Interviewer: The target is a bacterial 2-oxo-4-hydroxy-4-carboxy-5-ureidoimidazoline decarboxylase: MQTYSLSQINQMTQTEFIAALGSIFEASPWVAEQAELKRPFETIEILYKTMVAIVKNSNSQQQLALIRTHPDLGSKAKMAESSVKEQAGVGLDRLTSAEYQYFHQLNQTYKDKFGFPFIIAVKNHTKTSILAAFEQRLNHSKEQEKITALEEIYKIAKFRLYEKTVR

The starting design is a 75-residue minibinder: NEEDEGLSEEERQARNREIFMLFMFILLYQQNGDSEENKKQIEEAREELMELLEEAKPNPELYQFFMEMYEFIMQ

A model of the two together, with the target as the first chain:
Amino acid sequence: MQTYSLSQINQMTQTEFIAALGSIFEASPWVAEQAELKRPFETIEILYKTMVAIVKNSNSQQQLALIRTHPDLGSKAKMAESSVKEQAGVGLDRLTSAEYQYFHQLNQTYKDKFGFPFIIAVKNHTKTSILAAFEQRLNHSKEQEKITALEEIYKIAKFRLYEKTVR
Amino acid sequence: NEEDEGLSEEERQARNREIFMLFMFILLYQQNGDSEENKKQIEEAREELMELLEEAKPNPELYQFFMEMYEFIMQ
Repeated sequence: MQTYSLSQINQMTQTEFIAALGSIFEASPWVAEQAELKRPFETIEILYKTMVAIVKNSNSQQQLALIRTHPDLGSKAKMAESSVKEQAGVGLDRLTSAEYQYFHQLNQTYKDKFGFPFIIAVKNHTKTSILAAFEQRLNHSKEQEKITALEEIYKIAKFRLYEKTVR
Repeated sequence: NEEDEGLSEEERQARNREIFMLFMFILLYQQNGDSEENKKQIEEAREELMELLEEAKPNPELYQFFMEMYEFIMQ
């Protein structure tokens, strides 16, 4: 894995900066493109806060596009199920667990209510705490959940940025 | 008669439950990116998942279902 010092980040070309940091925000290199224009950074934390501020100051359409570009948990699982159901026939419905069906229903309900995929920064979560967060967040308004989803994206971005950088 | 000999219905449901929770956990780590920490967590989940899938081998429909889901998810 390639890591970068703060000095390297501040001195690399624009093309190199975007290649290195363009994926910090999922499929949203425009965040790195705008952050590049604000170099030099005094610390990695300031770089992180600059990227977050770029997202926070973007319009609602850009924010929703950022959220929506994240992989949808249910779509991949559903496509796999459809492929297997075509092969196996009748027995597969009894083979899935109530918990899996519950997760699928939660994910579909979430997407129907909010219009974007469920996003959670999984570092420091257990399987149990993730399920509890999923259930609690379904009680949010659309406006509250958009803010929450962006906050989780910021946490994911922080972990991605800090892993790619040295002090 | 569901081919999971040696397991009660409760034990079979618990195993299936854990397998699907591991699938969801892998999907969440994939969503979070390909950091080295996430790759390690995916590998640990994969190892646990494969142990549970071996327990499903006496039921070939179940085993094939889980293996195909696994392969699709890990693409």

Where do they meet?

Designer: The binder's first helix lies against target Leu73, Phe103, Val122, Lys127 and Ile130, ending near target Ile156 and Arg160. Its third helix covers the target's stretch from Lys76 to Leu95. All structures here are computed, and effects on binding are predicted from them, not measured.

Interviewer: The first round changes the binder's glycine 33 to phenylalanine. What happens?

Designer: It ranks lower, so the starting design remains the running best. Binder Gly33 sits in a loop, just grazing target Arg160. With the ring added, the binder cannot be placed reliably, leaving no contacts to explain the result.

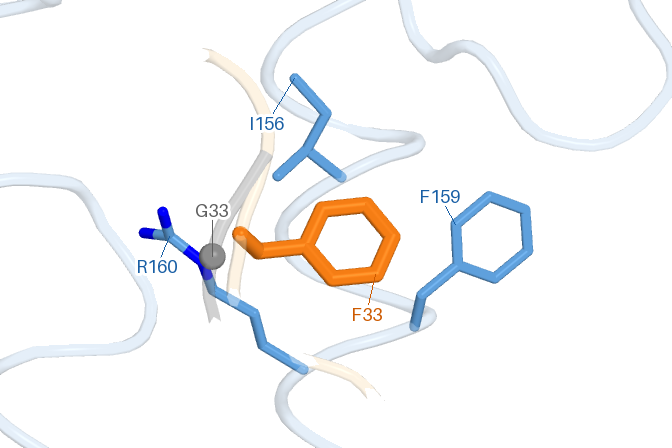
Glycine 33 to phenylalanine, with the old residue gray, the new orange, and target Ile156, Phe159 and Arg160 blue. Dashes in these pictures mark polar contacts in a single prediction; the text follows the consensus of the predictions, so the two can differ.

Interviewer: What about glutamine 30 to serine, glutamate 68 to arginine and methionine 69 to isoleucine?

Designer: Together they are predicted to be deleterious and are dropped. Originally, binder Gln30 brushes target Lys76, while the two third-helix residues cover target Ala80, Glu81 and Val84. The variant's placement is uncertain, and no single replacement can be blamed.

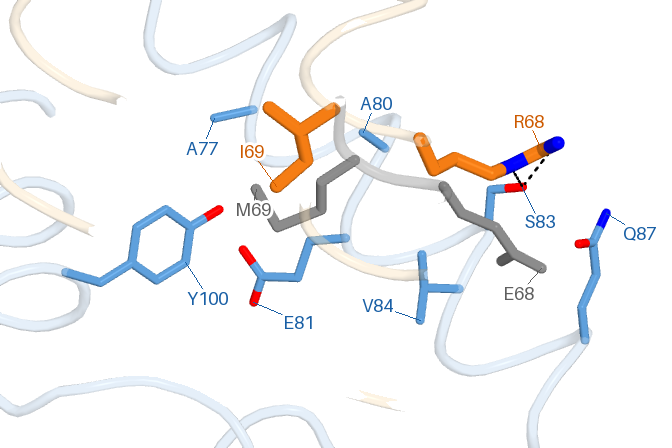
Glutamate 68 to arginine and methionine 69 to isoleucine, near target Ala80, Glu81 and Val84.

Interviewer: And arginine 17 to lysine, glutamate 18 to isoleucine and serine 35 to leucine?

Designer: This set also ranks lower than the start. Isoleucine cannot keep binder Glu18's salt bridge to target Lys127, which may matter, but again there is no trustworthy complex to inspect.

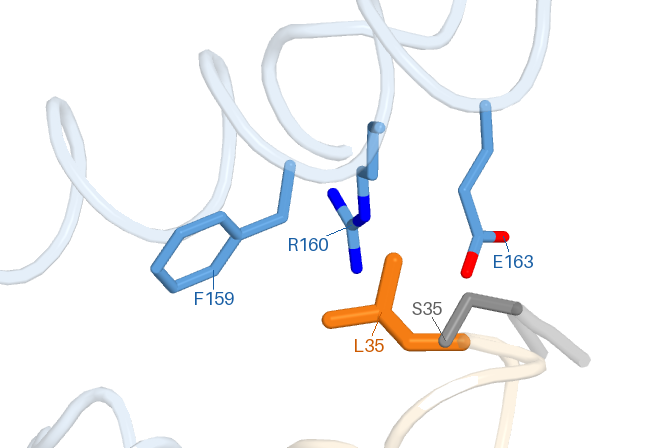
Serine 35 to leucine, near target Phe159, Arg160 and Glu163.

Interviewer: Next come glutamine 13 to arginine, asparagine 32 to glutamine and phenylalanine 72 to isoleucine.

Designer: These rank higher and give a new running best. Binder Arg13 finds a new partner in target Tyr102. The longer Gln32 keeps a hydrogen bond to the target's Val122 backbone, loses the one to Ile120 and touches Ala121. Binder Ile72 adds target Lys76 to its neighbors. The whole binder shifts too, so the credit cannot be divided.

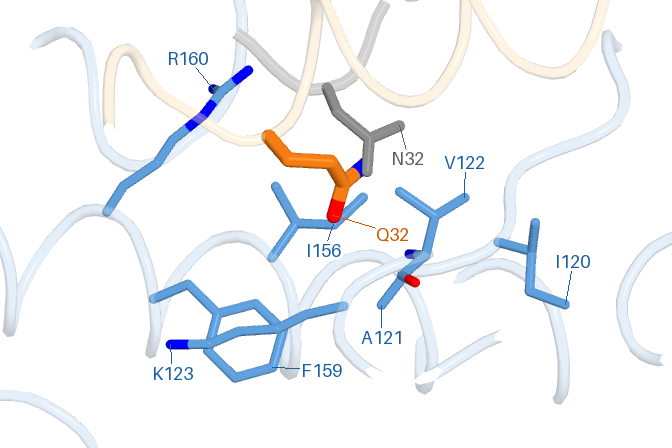
Asparagine 32 to glutamine, among target Ile120, Ala121, Val122 and Ile156.

Interviewer: How does glycine 33 to phenylalanine fare on this design?

Designer: Here it is predicted to be beneficial, and it is kept. Where glycine only skimmed target Glu163, the ring nestles among target Val122, Lys123, Ile156, Phe159 and Arg160 as the binder shifts again. It probably buries nonpolar surface, including the carbon stems of the charged residues. The same replacement ranked lower earlier, so its value depends on the surrounding design.

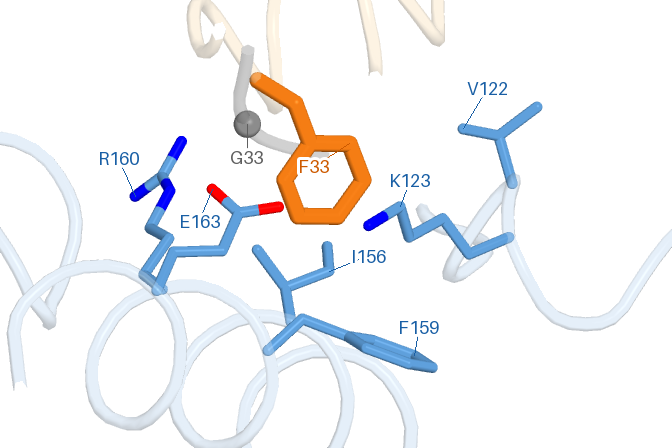
Glycine 33 to phenylalanine, among target Val122, Lys123, Ile156, Phe159 and Arg160.

Interviewer: What does phenylalanine 65 to tyrosine do?

Designer: The design ranks lower, so phenylalanine stays. Both rings reach from the third helix to target Glu81 and Val84, and tyrosine adds Leu95. However, contacts elsewhere with target Met79, Ser83 and Ile130 disappear, suggesting that accommodating the hydroxyl disturbs the wider fit.

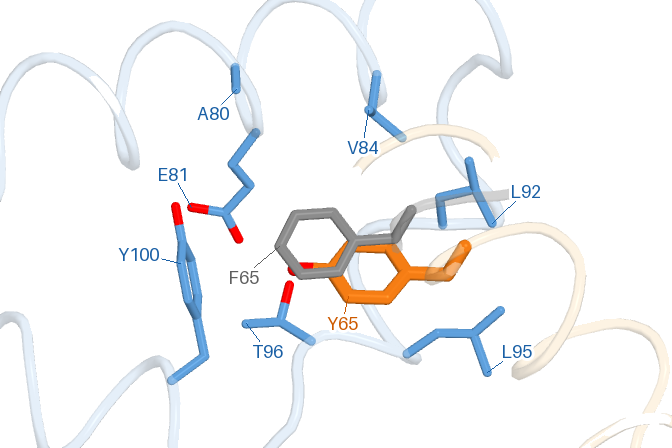
Phenylalanine 65 to tyrosine, near target Glu81, Val84 and Leu95.

Interviewer: And asparagine 1 to glutamine with phenylalanine 33 to tyrosine?

Designer: The pair is predicted to be deleterious and is discarded. Binder position 1 has no lasting contact either way. Tyr33 loses the ring's packing against target Ile156 and Arg160, so the likelier cause is a polar hydroxyl that fits this patch poorly.

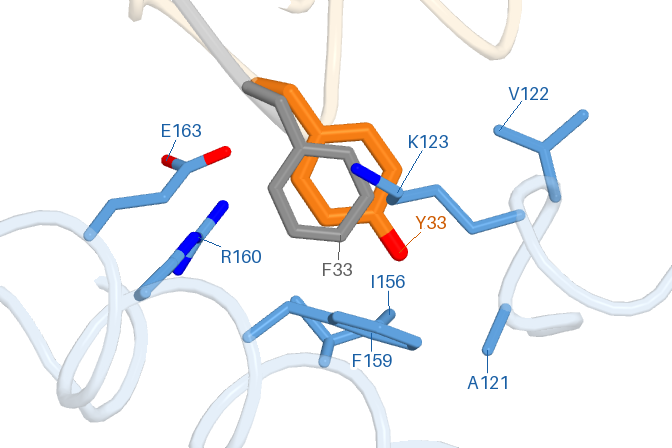
Phenylalanine 33 to tyrosine, beside target Val122, Ile156, Phe159 and Arg160.

Interviewer: What of arginine 17 to lysine, methionine 21 to leucine and phenylalanine 25 to valine?

Designer: The predicted effect is neutral, and the running best stands. Binder position 17 stays peripheral, and Leu21 adds target Phe103. The small Val25 keeps target Lys127 but gives up Val122, Thr126 and Ile130. Gains and losses along the first helix may cancel.

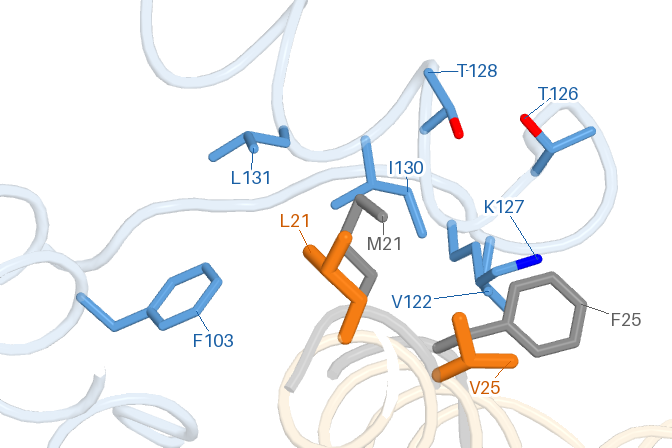
Phenylalanine 25 to valine and methionine 21 to leucine, near target Phe103, Lys127 and Ile130.

Interviewer: The next round pairs glutamate 18 to aspartate with leucine 27 to glutamate.

Designer: It ranks higher, and both carry forward. The shorter Asp18 still touches target Lys127 but loses the salt bridge. Binder Leu27 rested against target Lys76, whereas Glu27 also reaches target Leu73 and hydrogen bonds to the Gly74 backbone. That bond, impossible for a leucine side chain, plausibly helps, though neither replacement appears alone.

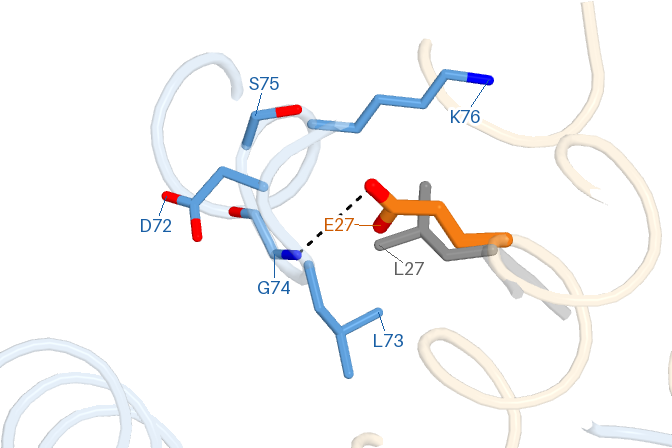
Leucine 27 to glutamate, beside target Leu73, Gly74 and Lys76.

Interviewer: How about phenylalanine 25 to isoleucine by itself?

Designer: It ranks about level and is not adopted. The branched chain keeps target Ile130 and trades Val122 and Thr126 for Lys127. An aromatic ring seems dispensable here.

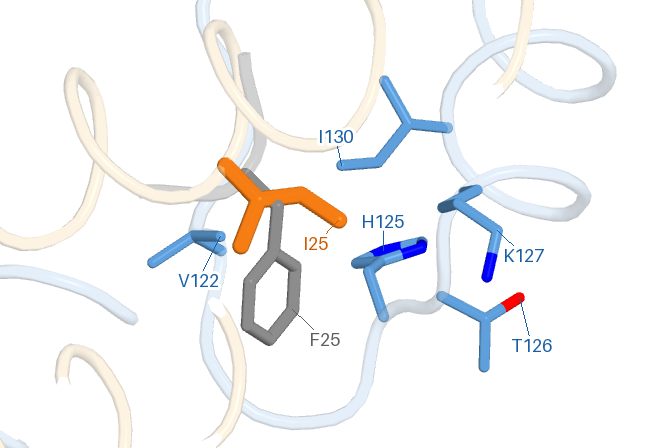
Phenylalanine 25 to isoleucine, near target Val122, Thr126, Lys127 and Ile130.

Interviewer: Then leucine 22 to valine, phenylalanine 33 to tyrosine and phenylalanine 65 to asparagine?

Designer: That combination ranks lower and is set aside. Binder Val22 retains target Lys127, but Tyr33 again loses target Ile156. Binder Phe65 by now spans target Ala80, Glu81, Thr96 and Tyr100, whereas the small, polar asparagine meets only Val84. The binder shifts, and either ring change could contribute.

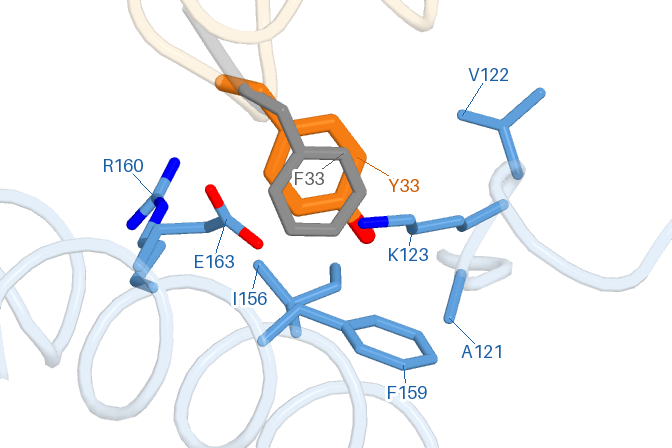
Phenylalanine 33 to tyrosine, with target Val122, Lys123, Ile156 and Phe159.

Interviewer: What follows from glutamate 48 to valine, leucine 62 to glutamate and phenylalanine 65 to leucine?

Designer: They are predicted to be deleterious, so none is kept. Binder Val48 forfeits the second helix's salt bridge to target Lys127, and binder Glu62 loses contact with target Ser97. Leu65 reaches target Val84 and Thr96 but misses Ala80, Glu81 and Tyr100. Any of these losses could matter.

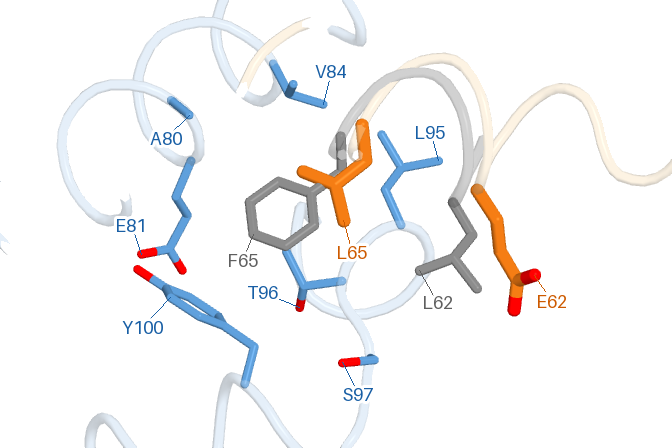
Phenylalanine 65 to leucine and leucine 62 to glutamate, near target Val84, Thr96, Ser97 and Tyr100.

Interviewer: And glutamine 31 to arginine with phenylalanine 65 to methionine?

Designer: This ranks lower, leaving the running best unchanged. Binder Arg31 keeps glutamine's contacts and adds a hydrogen bond to target Ser75. Met65 leaves the ring's partners for target Val84 and Leu95, hinting that a flexible chain substitutes poorly for the flat ring.

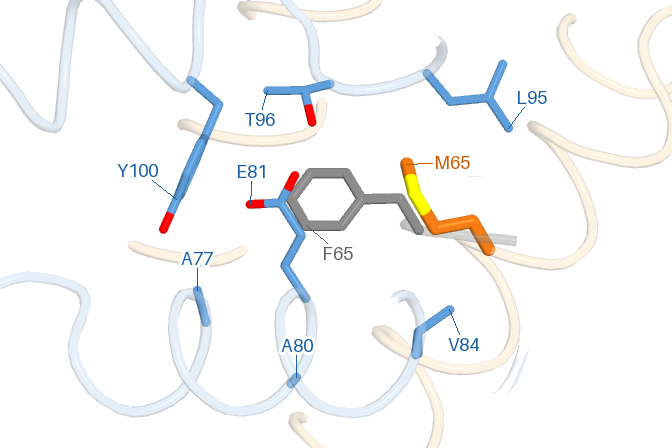
Phenylalanine 65 to methionine, near target Ala80, Val84, Leu95 and Tyr100.

Interviewer: How do asparagine 16 to leucine, glutamine 32 to tyrosine and glutamate 61 to leucine fare?

Designer: They rank far lower and are dropped. Binder Gln32 hydrogen bonds to the target backbone at Ile120 and Val122 in the running best, and bulky tyrosine loses those bonds, lying against target His70 and Ile156. Binder Leu16 lets go of target Glu99, and binder Leu61 loses a salt bridge to target Arg94. Removing polar anchors probably explains much of the fall.

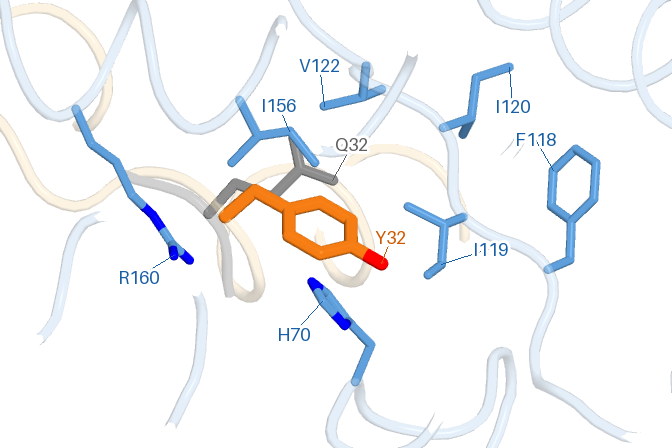
Glutamine 32 to tyrosine, among target His70, Ile120, Val122 and Ile156.

Interviewer: What about phenylalanine 20 to proline and glutamine 31 to glycine?

Designer: The pair is predicted to be strongly deleterious, and neither stays. Binder Pro20 keeps target Tyr100 but swaps Phe103 for Thr96, while binder Gly31 loses target Pro71. Proline lacks a backbone hydrogen bond donor and glycine is very flexible, so both may also destabilize the first helix.

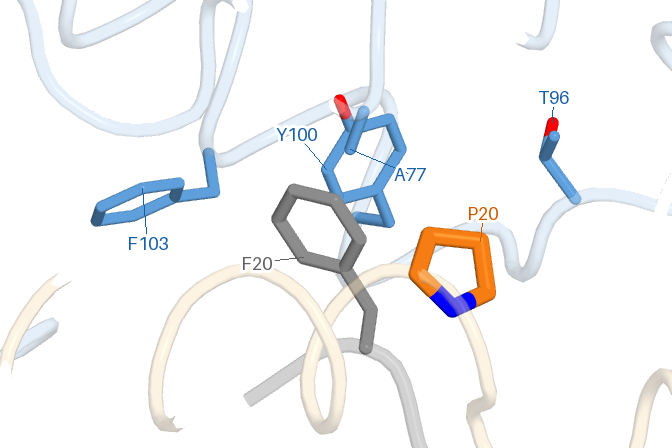
Phenylalanine 20 to proline, near target Thr96, Tyr100 and Phe103.

Interviewer: And phenylalanine 25 to isoleucine, asparagine 38 to aspartate and glutamate 68 to valine?

Designer: This round ranks higher and becomes the running best. Binder Ile25 keeps the ring's partners and adds target Lys127. Asp38 turns a hydrogen bond with target Lys123 into a salt bridge, though it sits near the target's like-charged Glu163. Val68 gives up a hydrogen bond to target Ser83 but offers a nonpolar match to Ala80 and Val84. Since isoleucine alone was neutral, the gain presumably involves one or both companions.

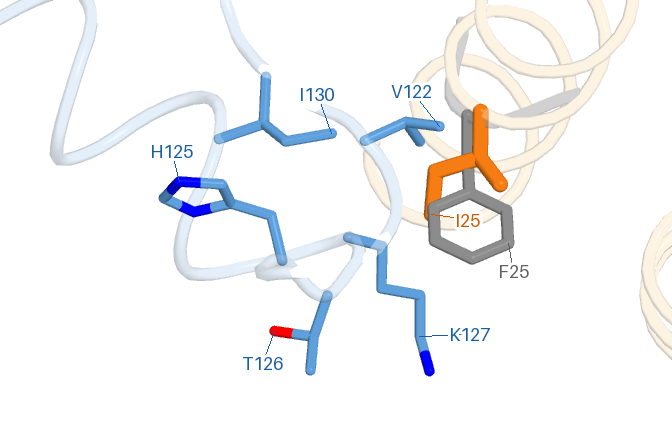
Phenylalanine 25 to isoleucine, beside target Val122, Thr126, Lys127 and Ile130.

Interviewer: Which design is best overall?

Designer: That one, which ranks far higher than the start and has a confidently predicted interface: NEEDEGLSEEERRARNRDIFMLFMIIELYQQQFDSEEDKKQIEEAREELMELLEEAKPNPELYQFFMVMYEIIMQ

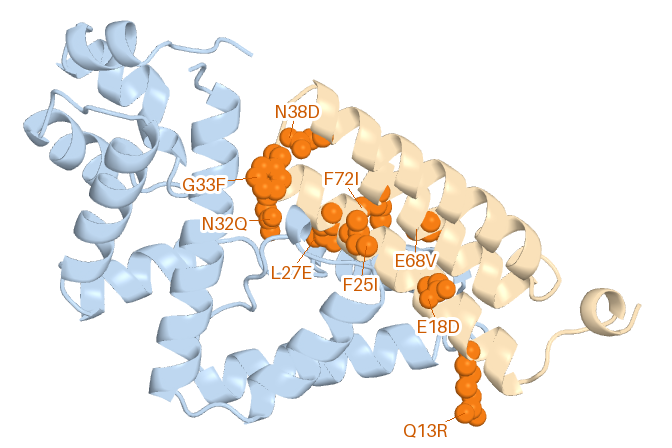
The final complex, with the target pale blue, the binder pale orange and side chains that differ from the start as orange spheres.

Interviewer: So what does this target want from a binder?

Designer: The predictions favor a nonpolar face on the first helix, with binder Phe20, Met21, Met24, Ile25 and Leu28 covering target Leu73, Phe103, Val122 and Ile130. Position 25 accepts a ring or a branched chain. Further along, they favor binder Gln32 bonding to the target backbone and, in that setting, Phe33 against target Ile156 and Phe159. On the third helix, they favor phenylalanine at 65, with aliphatic side chains at 68 and 72.

Around this core, the preferred design has acidic residues at 27, 38 and 48, facing target Lys76, Lys123 and Lys127 respectively, though that evidence comes from grouped replacements. The predictions argue against tyrosine at binder positions 32, 33 or 65, giving up the ring at 65, stripping several polar anchors at once, and putting proline or glycine into the first helix.